Interviewer: The target is an NAD(P)-binding domain-containing protein from the Terrabacteria group.

Target sequence: MDIGVLGATVRLDVVVNAGGSIEDQIANAGVLPAAARTLLTALERRPATRLIVVGGGGSLEVAPGDRLIDDDQRLDTVLTDNLGVPLDYRKVVLAEVEVLELCRLSNRYWTYVGPAAGLIHSGERTGRYRTGGDQLLAVDADISAEDLAVAIVDEIEIPRHIQRRFAVGA

Starting minibinder: MYEAYIVRRKSDGKYLKVYRDDDGRLIVEEIKRGNLHLIPSELYKISDIEFLKRVKVKDDEEFLKKVKEVI

The two are predicted to dock like this:
Amino acid sequence: MDIGVLGATVRLDVVVNAGGSIEDQIANAGVLPAAARTLLTALERRPATRLIVVGGGGSLEVAPGDRLIDDDQRLDTVLTDNLGVPLDYRKVVLAEVEVLELCRLSNRYWTYVGPAAGLIHSGERTGRYRTGGDQLLAVDADISAEDLAVAIVDEIEIPRHIQRRFAVGA
Amino acid sequence: MYEAYIVRRKSDGKYLKVYRDDDGRLIVEEIKRGNLHLIPSELYKISDIEFLKRVKVKDDEEFLKKVKEVI
């Protein structure tokens, strides 16, 4: 999806688990960074185009310098207890982190939006959300897909995170 | 301390340091004979790189030491 802002095209590419079962997402985790590399490469020819990526929260810091993915036991607990998914879902989490790293290695006008701690779920549109930078918000700061959409539109209308990642949660 | 990326350039096999300065500018440096040499961002393409590792370092000496651990 392309969205123009002040004479620049905003491409909203949802680096989203492509649907399907948890097993399918695990099996296809490598598609996420491959798609990101393809999009970033294509945008080399359109340097003014903005890219908005919806990713994950695995690279969020639980303490300064300590990412969620850097502590295997904490990540395991989040996967099984908070998300209710098999431990192999770490492949998807790591793929989402790789997408962020590709963005950070790029000069494109990217913005990476990640839910704070949980899976994105269908829910209420409240119009309220919190933002964070690189720090993990509270574990119970899940965000509905509807409020995530509000956060994305707000970011498109008033850019605050060009070449930045930000976390969103309720 | 700051985060920097150890990157291999696919076209010639050379290693690069990629990081962001305090103003958020992407800085790309080529590793050549144990030193870091700034290269113009126009010569840096995401299609021509292989990400190897993200490291947290305080200076160039520490970065180059970590590169030796990877390669």

Designer: Every structure and binding effect here is a computer prediction, not a measurement.

Interviewer: The first candidate changes the binder's Y to F at position 5 and I to V at position 46. What do the original residues touch?

Designer: Y5 hydrogen-bonds to the target's E101 and lies against E101, R104 and L105. I46, in a loop, touches target L40, T41 and L105, while its backbone bonds to R37 and E44. Predicted affinity decreases, so the starting design remains the template. F5 keeps the packing but has no hydroxyl to bond with, and the shorter V46 retains only L40 and E44. Either loss could be responsible.

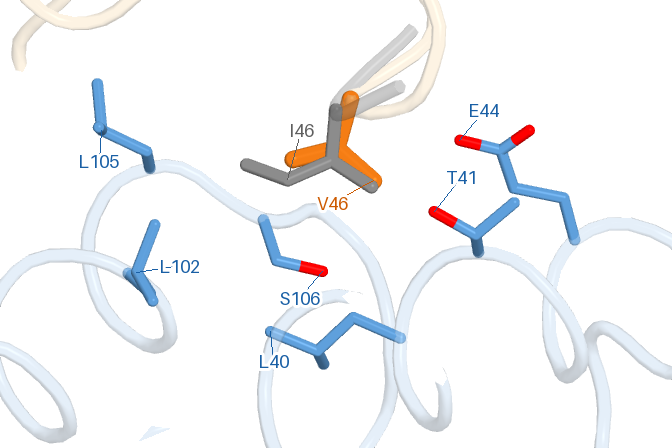
I to V at position 46, near target L40, T41 and L105, with the old side chain gray, the new one orange and target residues blue. In every panel, a dashed line is a polar contact in that particular model; some don't hold up in repeat predictions, and the text doesn't count them.

Interviewer: What about R to G at position 54?

Designer: This strand arginine forms a salt bridge with target E101, though it also sits near the positive R67 and R104. The mutation is expected to hurt. G54 makes no lasting contact, and binder I46 and I49 lose some packing. In this template, the bridge probably outweighs the repulsion.

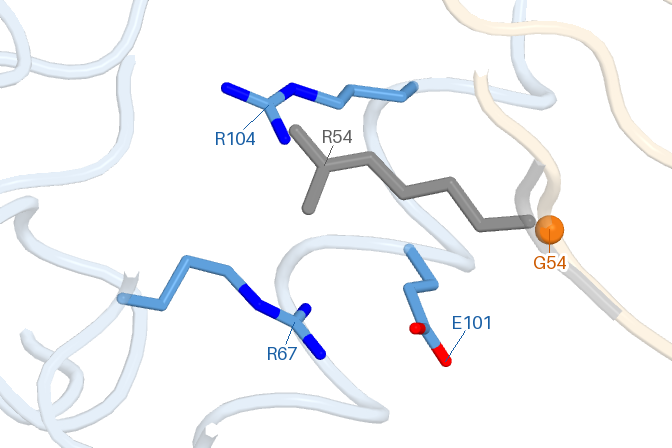
R to G at position 54, with target R67, E101 and R104.

Interviewer: And Y to W at position 5, with K to V at position 45?

Designer: Y5 bonds to and rests on target E101, while K45 only grazes target E44. The candidate underperforms in silico. W5 keeps the hydrogen bond but no longer lies against E101, and V45 settles onto E44. The larger ring may fit less well, or valine may be a poor neighbor for an acid.

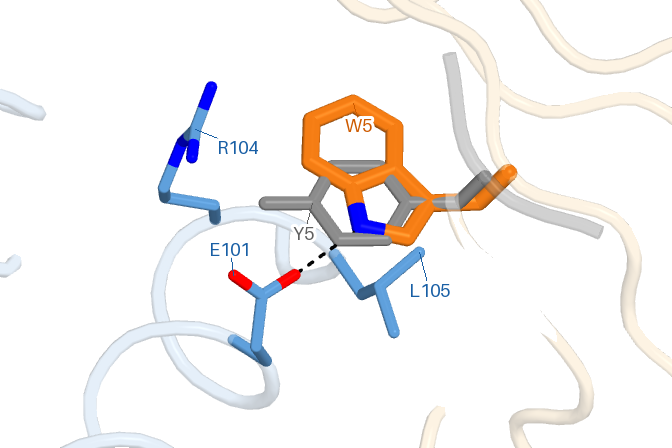
Y to W at position 5, with target E101, R104 and L105.

Interviewer: Next come S to E at position 47, F to W at position 51 and R to D at position 54.

Designer: S47 touches target T41, F51 covers L105, and R54 pairs with E101. Predicted affinity decreases sharply, and no reliable bound arrangement emerges. Added acids near the target's E44 and E101 could be repelled, but the bulkier tryptophan is also a suspect.

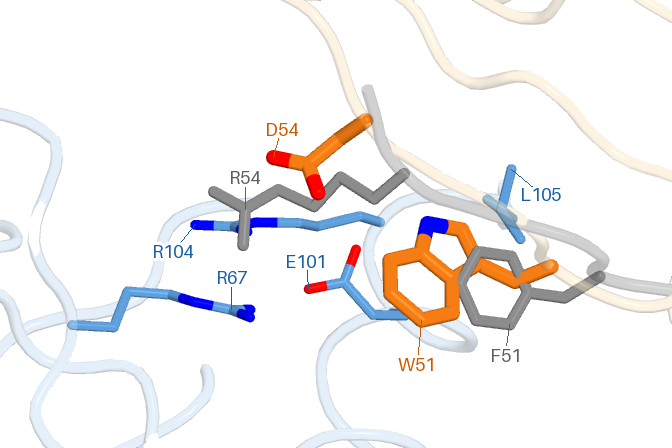
R to D at position 54 and F to W at position 51, with target R67, E101, R104 and L105.

Interviewer: How about R to Q at position 20, I to T at position 46 and R to A at position 54?

Designer: R20 reaches from the second strand to hydrogen-bond with target Q163 and the backbone of R104 and S106. I46 covers L40, T41 and L105, and R54 bridges to E101. This set is expected to hurt badly, leaving the binder's placement uncertain. It disturbs polar and hydrophobic contacts together, so no single mutation can be blamed.

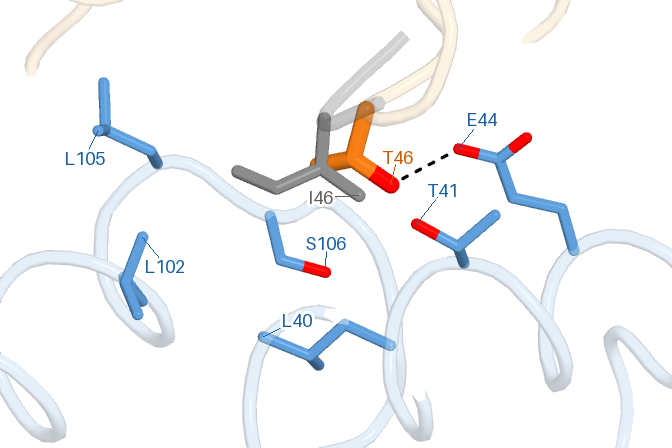
I to T at position 46, with target L40, T41, E44 and L105.

Interviewer: Take Y to V at position 5, S to T at position 41 and I to D at position 49.

Designer: Y5 spans target E101, R104 and L105, and S41 brushes N107. I49 rests on L105, with its backbone bonded to R37. The candidate underperforms by a wide margin in silico, with no dependable docking. Removing a ring and putting a charge beside L105 plausibly spoils the hydrophobic center of the interface.

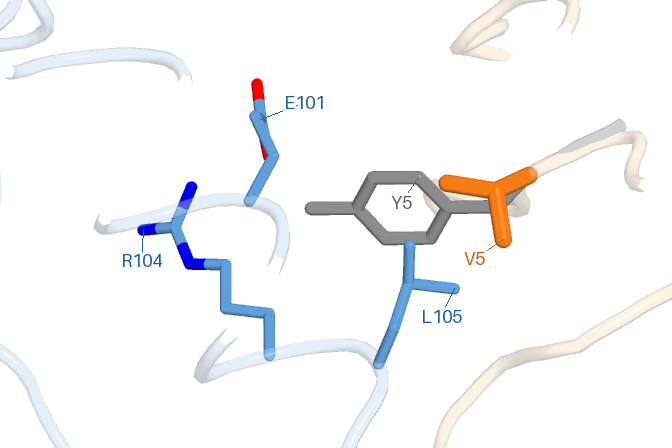
Y to V at position 5, overlaid on the template's pose, with target E101, R104 and L105.

Interviewer: What happens with V to L at position 18, R to M at position 20 and S to L at position 41?

Designer: V18 touches target L105, R20 bonds to Q163 and the nearby backbone, and S41 skims N107. Predicted affinity decreases. L18 still meets L105, L41 leans on N107, and M20 lies against R104. Methionine cannot supply arginine's hydrogen bonds, and the new packing apparently does not compensate.

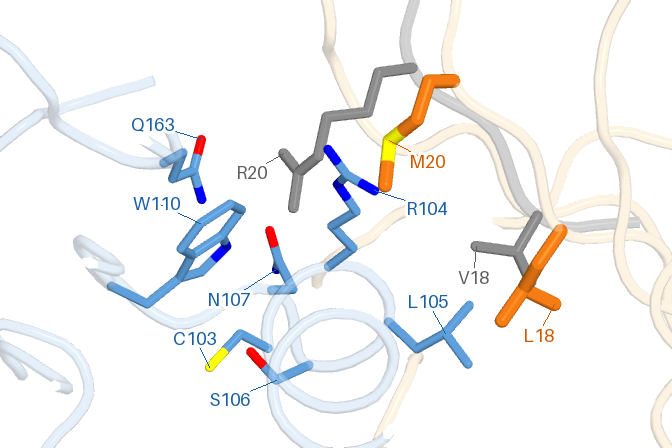
R to M at position 20 and V to L at position 18, with target R104, L105, S106 and Q163.

Interviewer: And F to E at position 51, alone?

Designer: F51 sits against target L105. The swap is expected to hurt. E51 gives up that contact and brings a negative charge close to target E101, while binder Y5 loses its bond to E101. This spot seems to favor a nonpolar side chain.

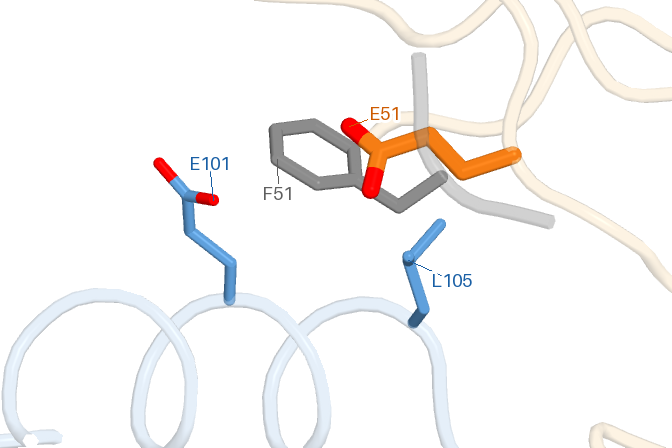
F to E at position 51, with target E101 and L105.

Interviewer: How does R to K at position 20 fare?

Designer: The arginine bonds to target Q163 and the backbone of R104 and S106. Lysine underperforms in silico, making only glancing contact with R104 and Q163. Positive charge is apparently not enough. Arginine's longer reach and flat guanidinium group can serve several hydrogen-bond partners at once.

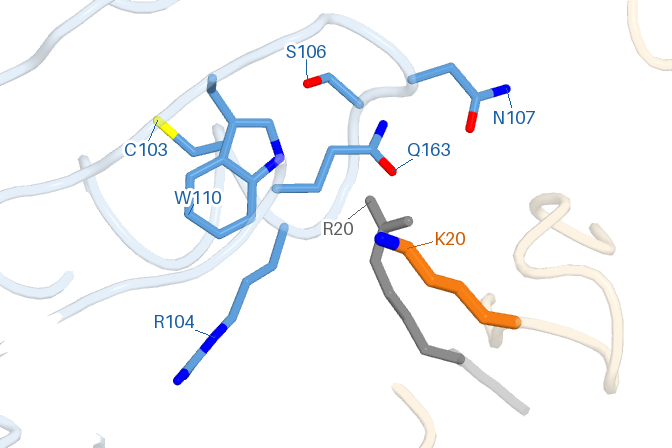
R to K at position 20, with target R104, S106 and Q163.

Interviewer: Now E to Y at position 3, N to G at position 35 and F to I at position 51.

Designer: E3 sits near the like-charged target E61, N35 has no stable contact, and F51 touches L105. Predicted affinity increases, and this becomes the template. Y3 just brushes E61, G35 stays clear of the target, and I51 nestles against E101, L102 and L105. Relieved repulsion and broader packing are both plausible causes, but they cannot be separated.

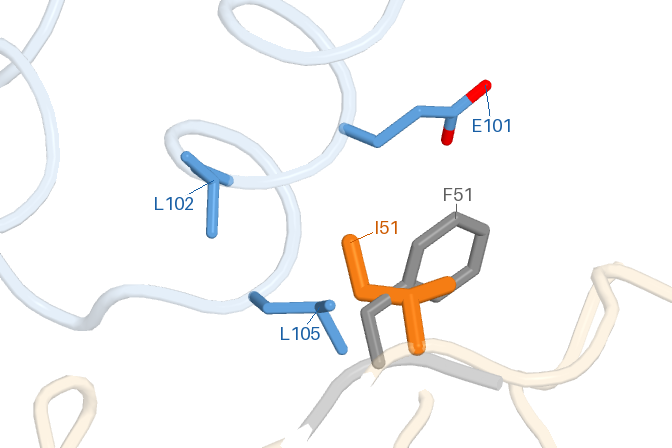
F to I at position 51, with target E101, L102 and L105.

Interviewer: What about L to K at position 36 and L to K at position 43?

Designer: Neither loop leucine holds a contact with the target. The candidate outperforms in silico, so both mutations join the template. The lysines make no lasting contact either, although binder R54 now leans on target R104. The contacts do not really explain the gain.

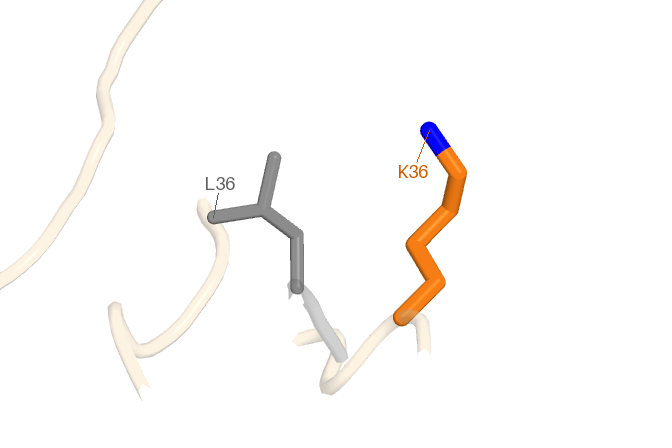
L to K at position 36, with no target residue close enough to show.

Interviewer: And I to K at position 49?

Designer: I49 lies on target L105 and bonds through its backbone to R37. This is expected to hurt severely, and the binder finds no convincing position. Lysine could offer the same backbone bond, so the likely trouble is its side chain, which replaces branched hydrophobic packing with a positive charge near R37.

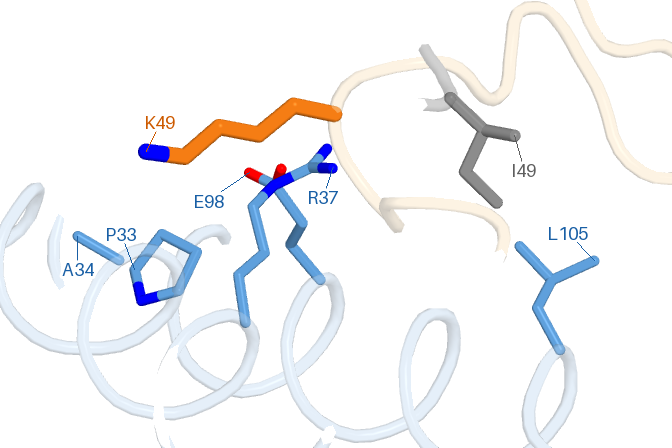
I to K at position 49, overlaid on the template's pose, with target R37, E98 and L105.

Interviewer: Consider K to V at position 14 and K to Y at position 66.

Designer: K14, in a strand, and K66, in the helix, have no regular partner on the target. Predicted affinity decreases. The replacements touch nothing consistently, yet binder V7 loses contact with target L105 and R54 stops resting on R104. The effect seems indirect, and its cause is unclear.

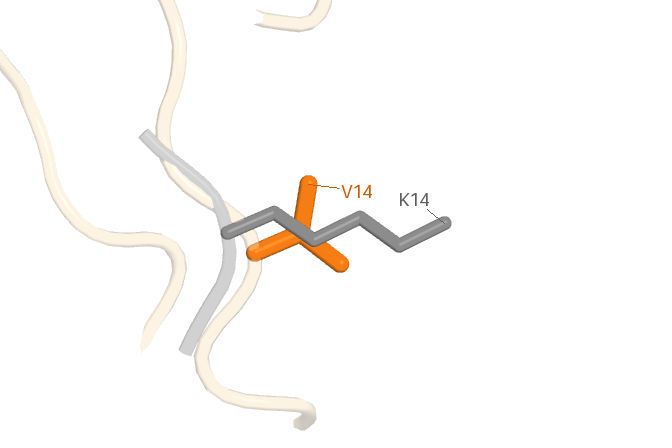
K to V at position 14, with no target residue near enough to draw.

Interviewer: What of Y to F at position 3, Y to I at position 5 and I to Y at position 49?

Designer: Y3 grazes target E61, Y5 bonds to E101, and both Y5 and I49 cover L105. The candidate underperforms heavily in silico and yields no trustworthy complex. Trading an aromatic ring for a branched chain at one site, and the reverse at another, probably disrupts the fit around L105.

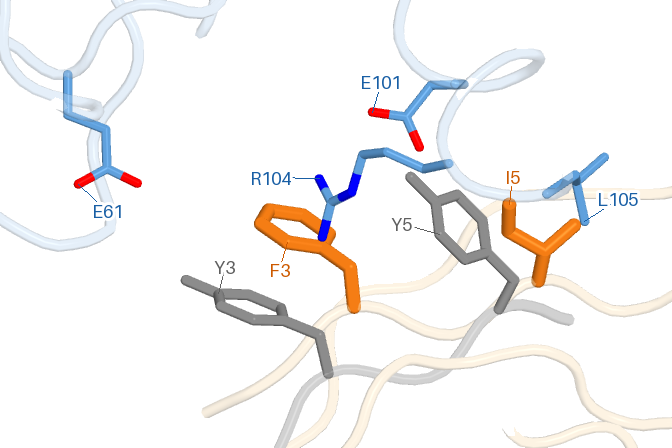
Y to I at position 5 and Y to F at position 3, with target E61, E101, R104 and L105.

Interviewer: How about R to V at position 20?

Designer: In this template, R20 bonds to target Q163 and the S106 backbone. Predicted affinity decreases steeply. V20 has no lasting contact with the target, presumably because it is too short and its side chain cannot hydrogen-bond.

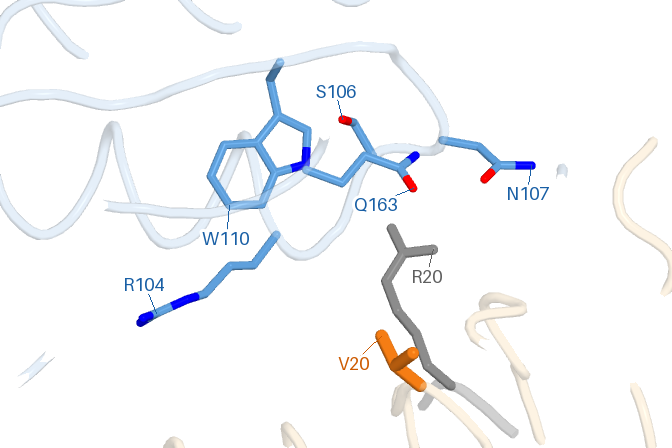
R to V at position 20, with target S106, N107 and Q163.

Interviewer: And R to E at position 20?

Designer: The same bonds to target S106 and Q163 are at stake. The mutation is expected to hurt greatly. E20 forms a salt bridge with target R164, but the original bonds are gone. Glutamate cannot donate hydrogen bonds as arginine does, and a new ion pair seems a poor substitute.

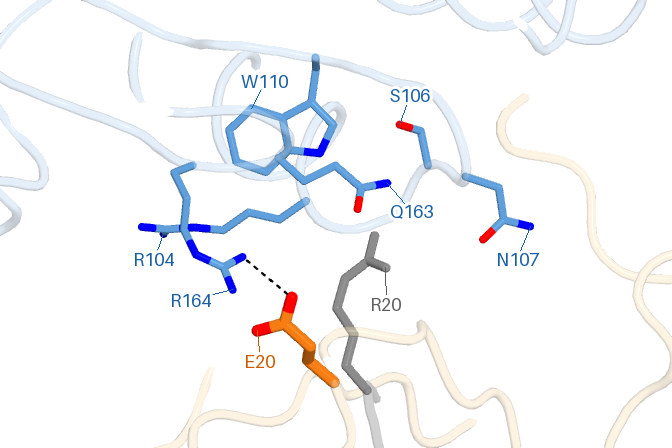
R to E at position 20, with target S106, Q163 and R164.

Interviewer: Then K to Y at position 45, with R to P at position 54?

Designer: K45 now has a salt bridge to target E44, and R54 rests against the like-charged R104. Predicted affinity is essentially unchanged, so the template stays. Y45 lies on E44, P54 leaves the target, and binder I46 and S47 gain backbone bonds to E44. Gains and losses may cancel. R54 also no longer bridges to E101 in this template, which may make it easier to replace.

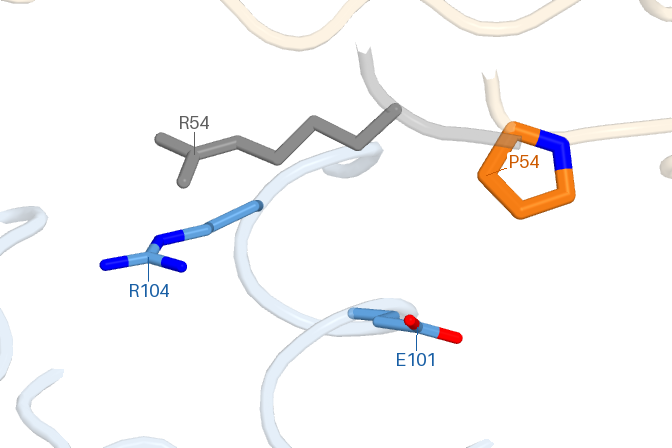
R to P at position 54, with target E101 and R104.

Interviewer: What about S to K at position 47?

Designer: S47 makes only faint contact with target R37 and T41. The lysine outperforms in silico and is kept. It touches the same residues just as lightly, so the contacts leave the improvement unexplained.

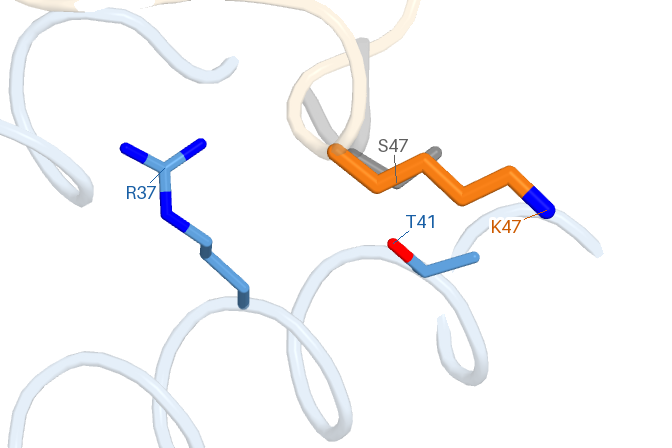
S to K at position 47, with target R37 and T41.

Interviewer: Which design is best overall?

Designer: That last candidate, which carries Y3, G35, K36, K43, K47 and I51. It far outperforms the start in silico, with a confidently modelled interface.

Its sequence: MYYAYIVRRKSDGKYLKVYRDDDGRLIVEEIKRGGKHLIPSEKYKIKDIEILKRVKVKDDEEFLKKVKEVI

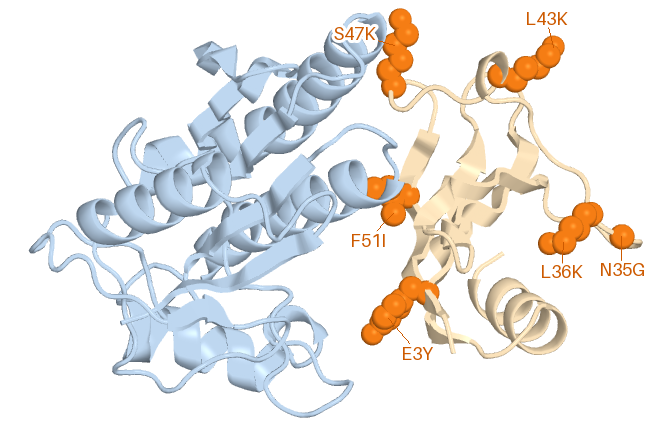
The whole final complex, with the target pale blue, the binder pale orange and side chains that differ from the start as orange spheres.

Interviewer: So what does this target want from a binder?

Designer: The predictions favor a nonpolar cluster around the target's L105, built from binder Y5, V7, V18, I46, I49 and I51. I46 extends it to target L40, T41 and L102, and the backbones of I46 and I49 bond to R37. Isoleucine suits positions 46, 49 and 51, and tyrosine suits position 5, though of these only 49 and 51 are ever changed alone.

They also favor arginine at position 20, bonding to target N107, Q163 and the S106 backbone. Every replacement there, even lysine, lowers predicted affinity. At the edges, lysines at positions 36, 43 and 47 and a neutral residue facing target E61 accompany gains, while position 54 looks dependent on context.

The things to avoid are lysine at position 49, an acid at position 51, and giving up R20's hydrogen bonds for extra packing or another salt bridge.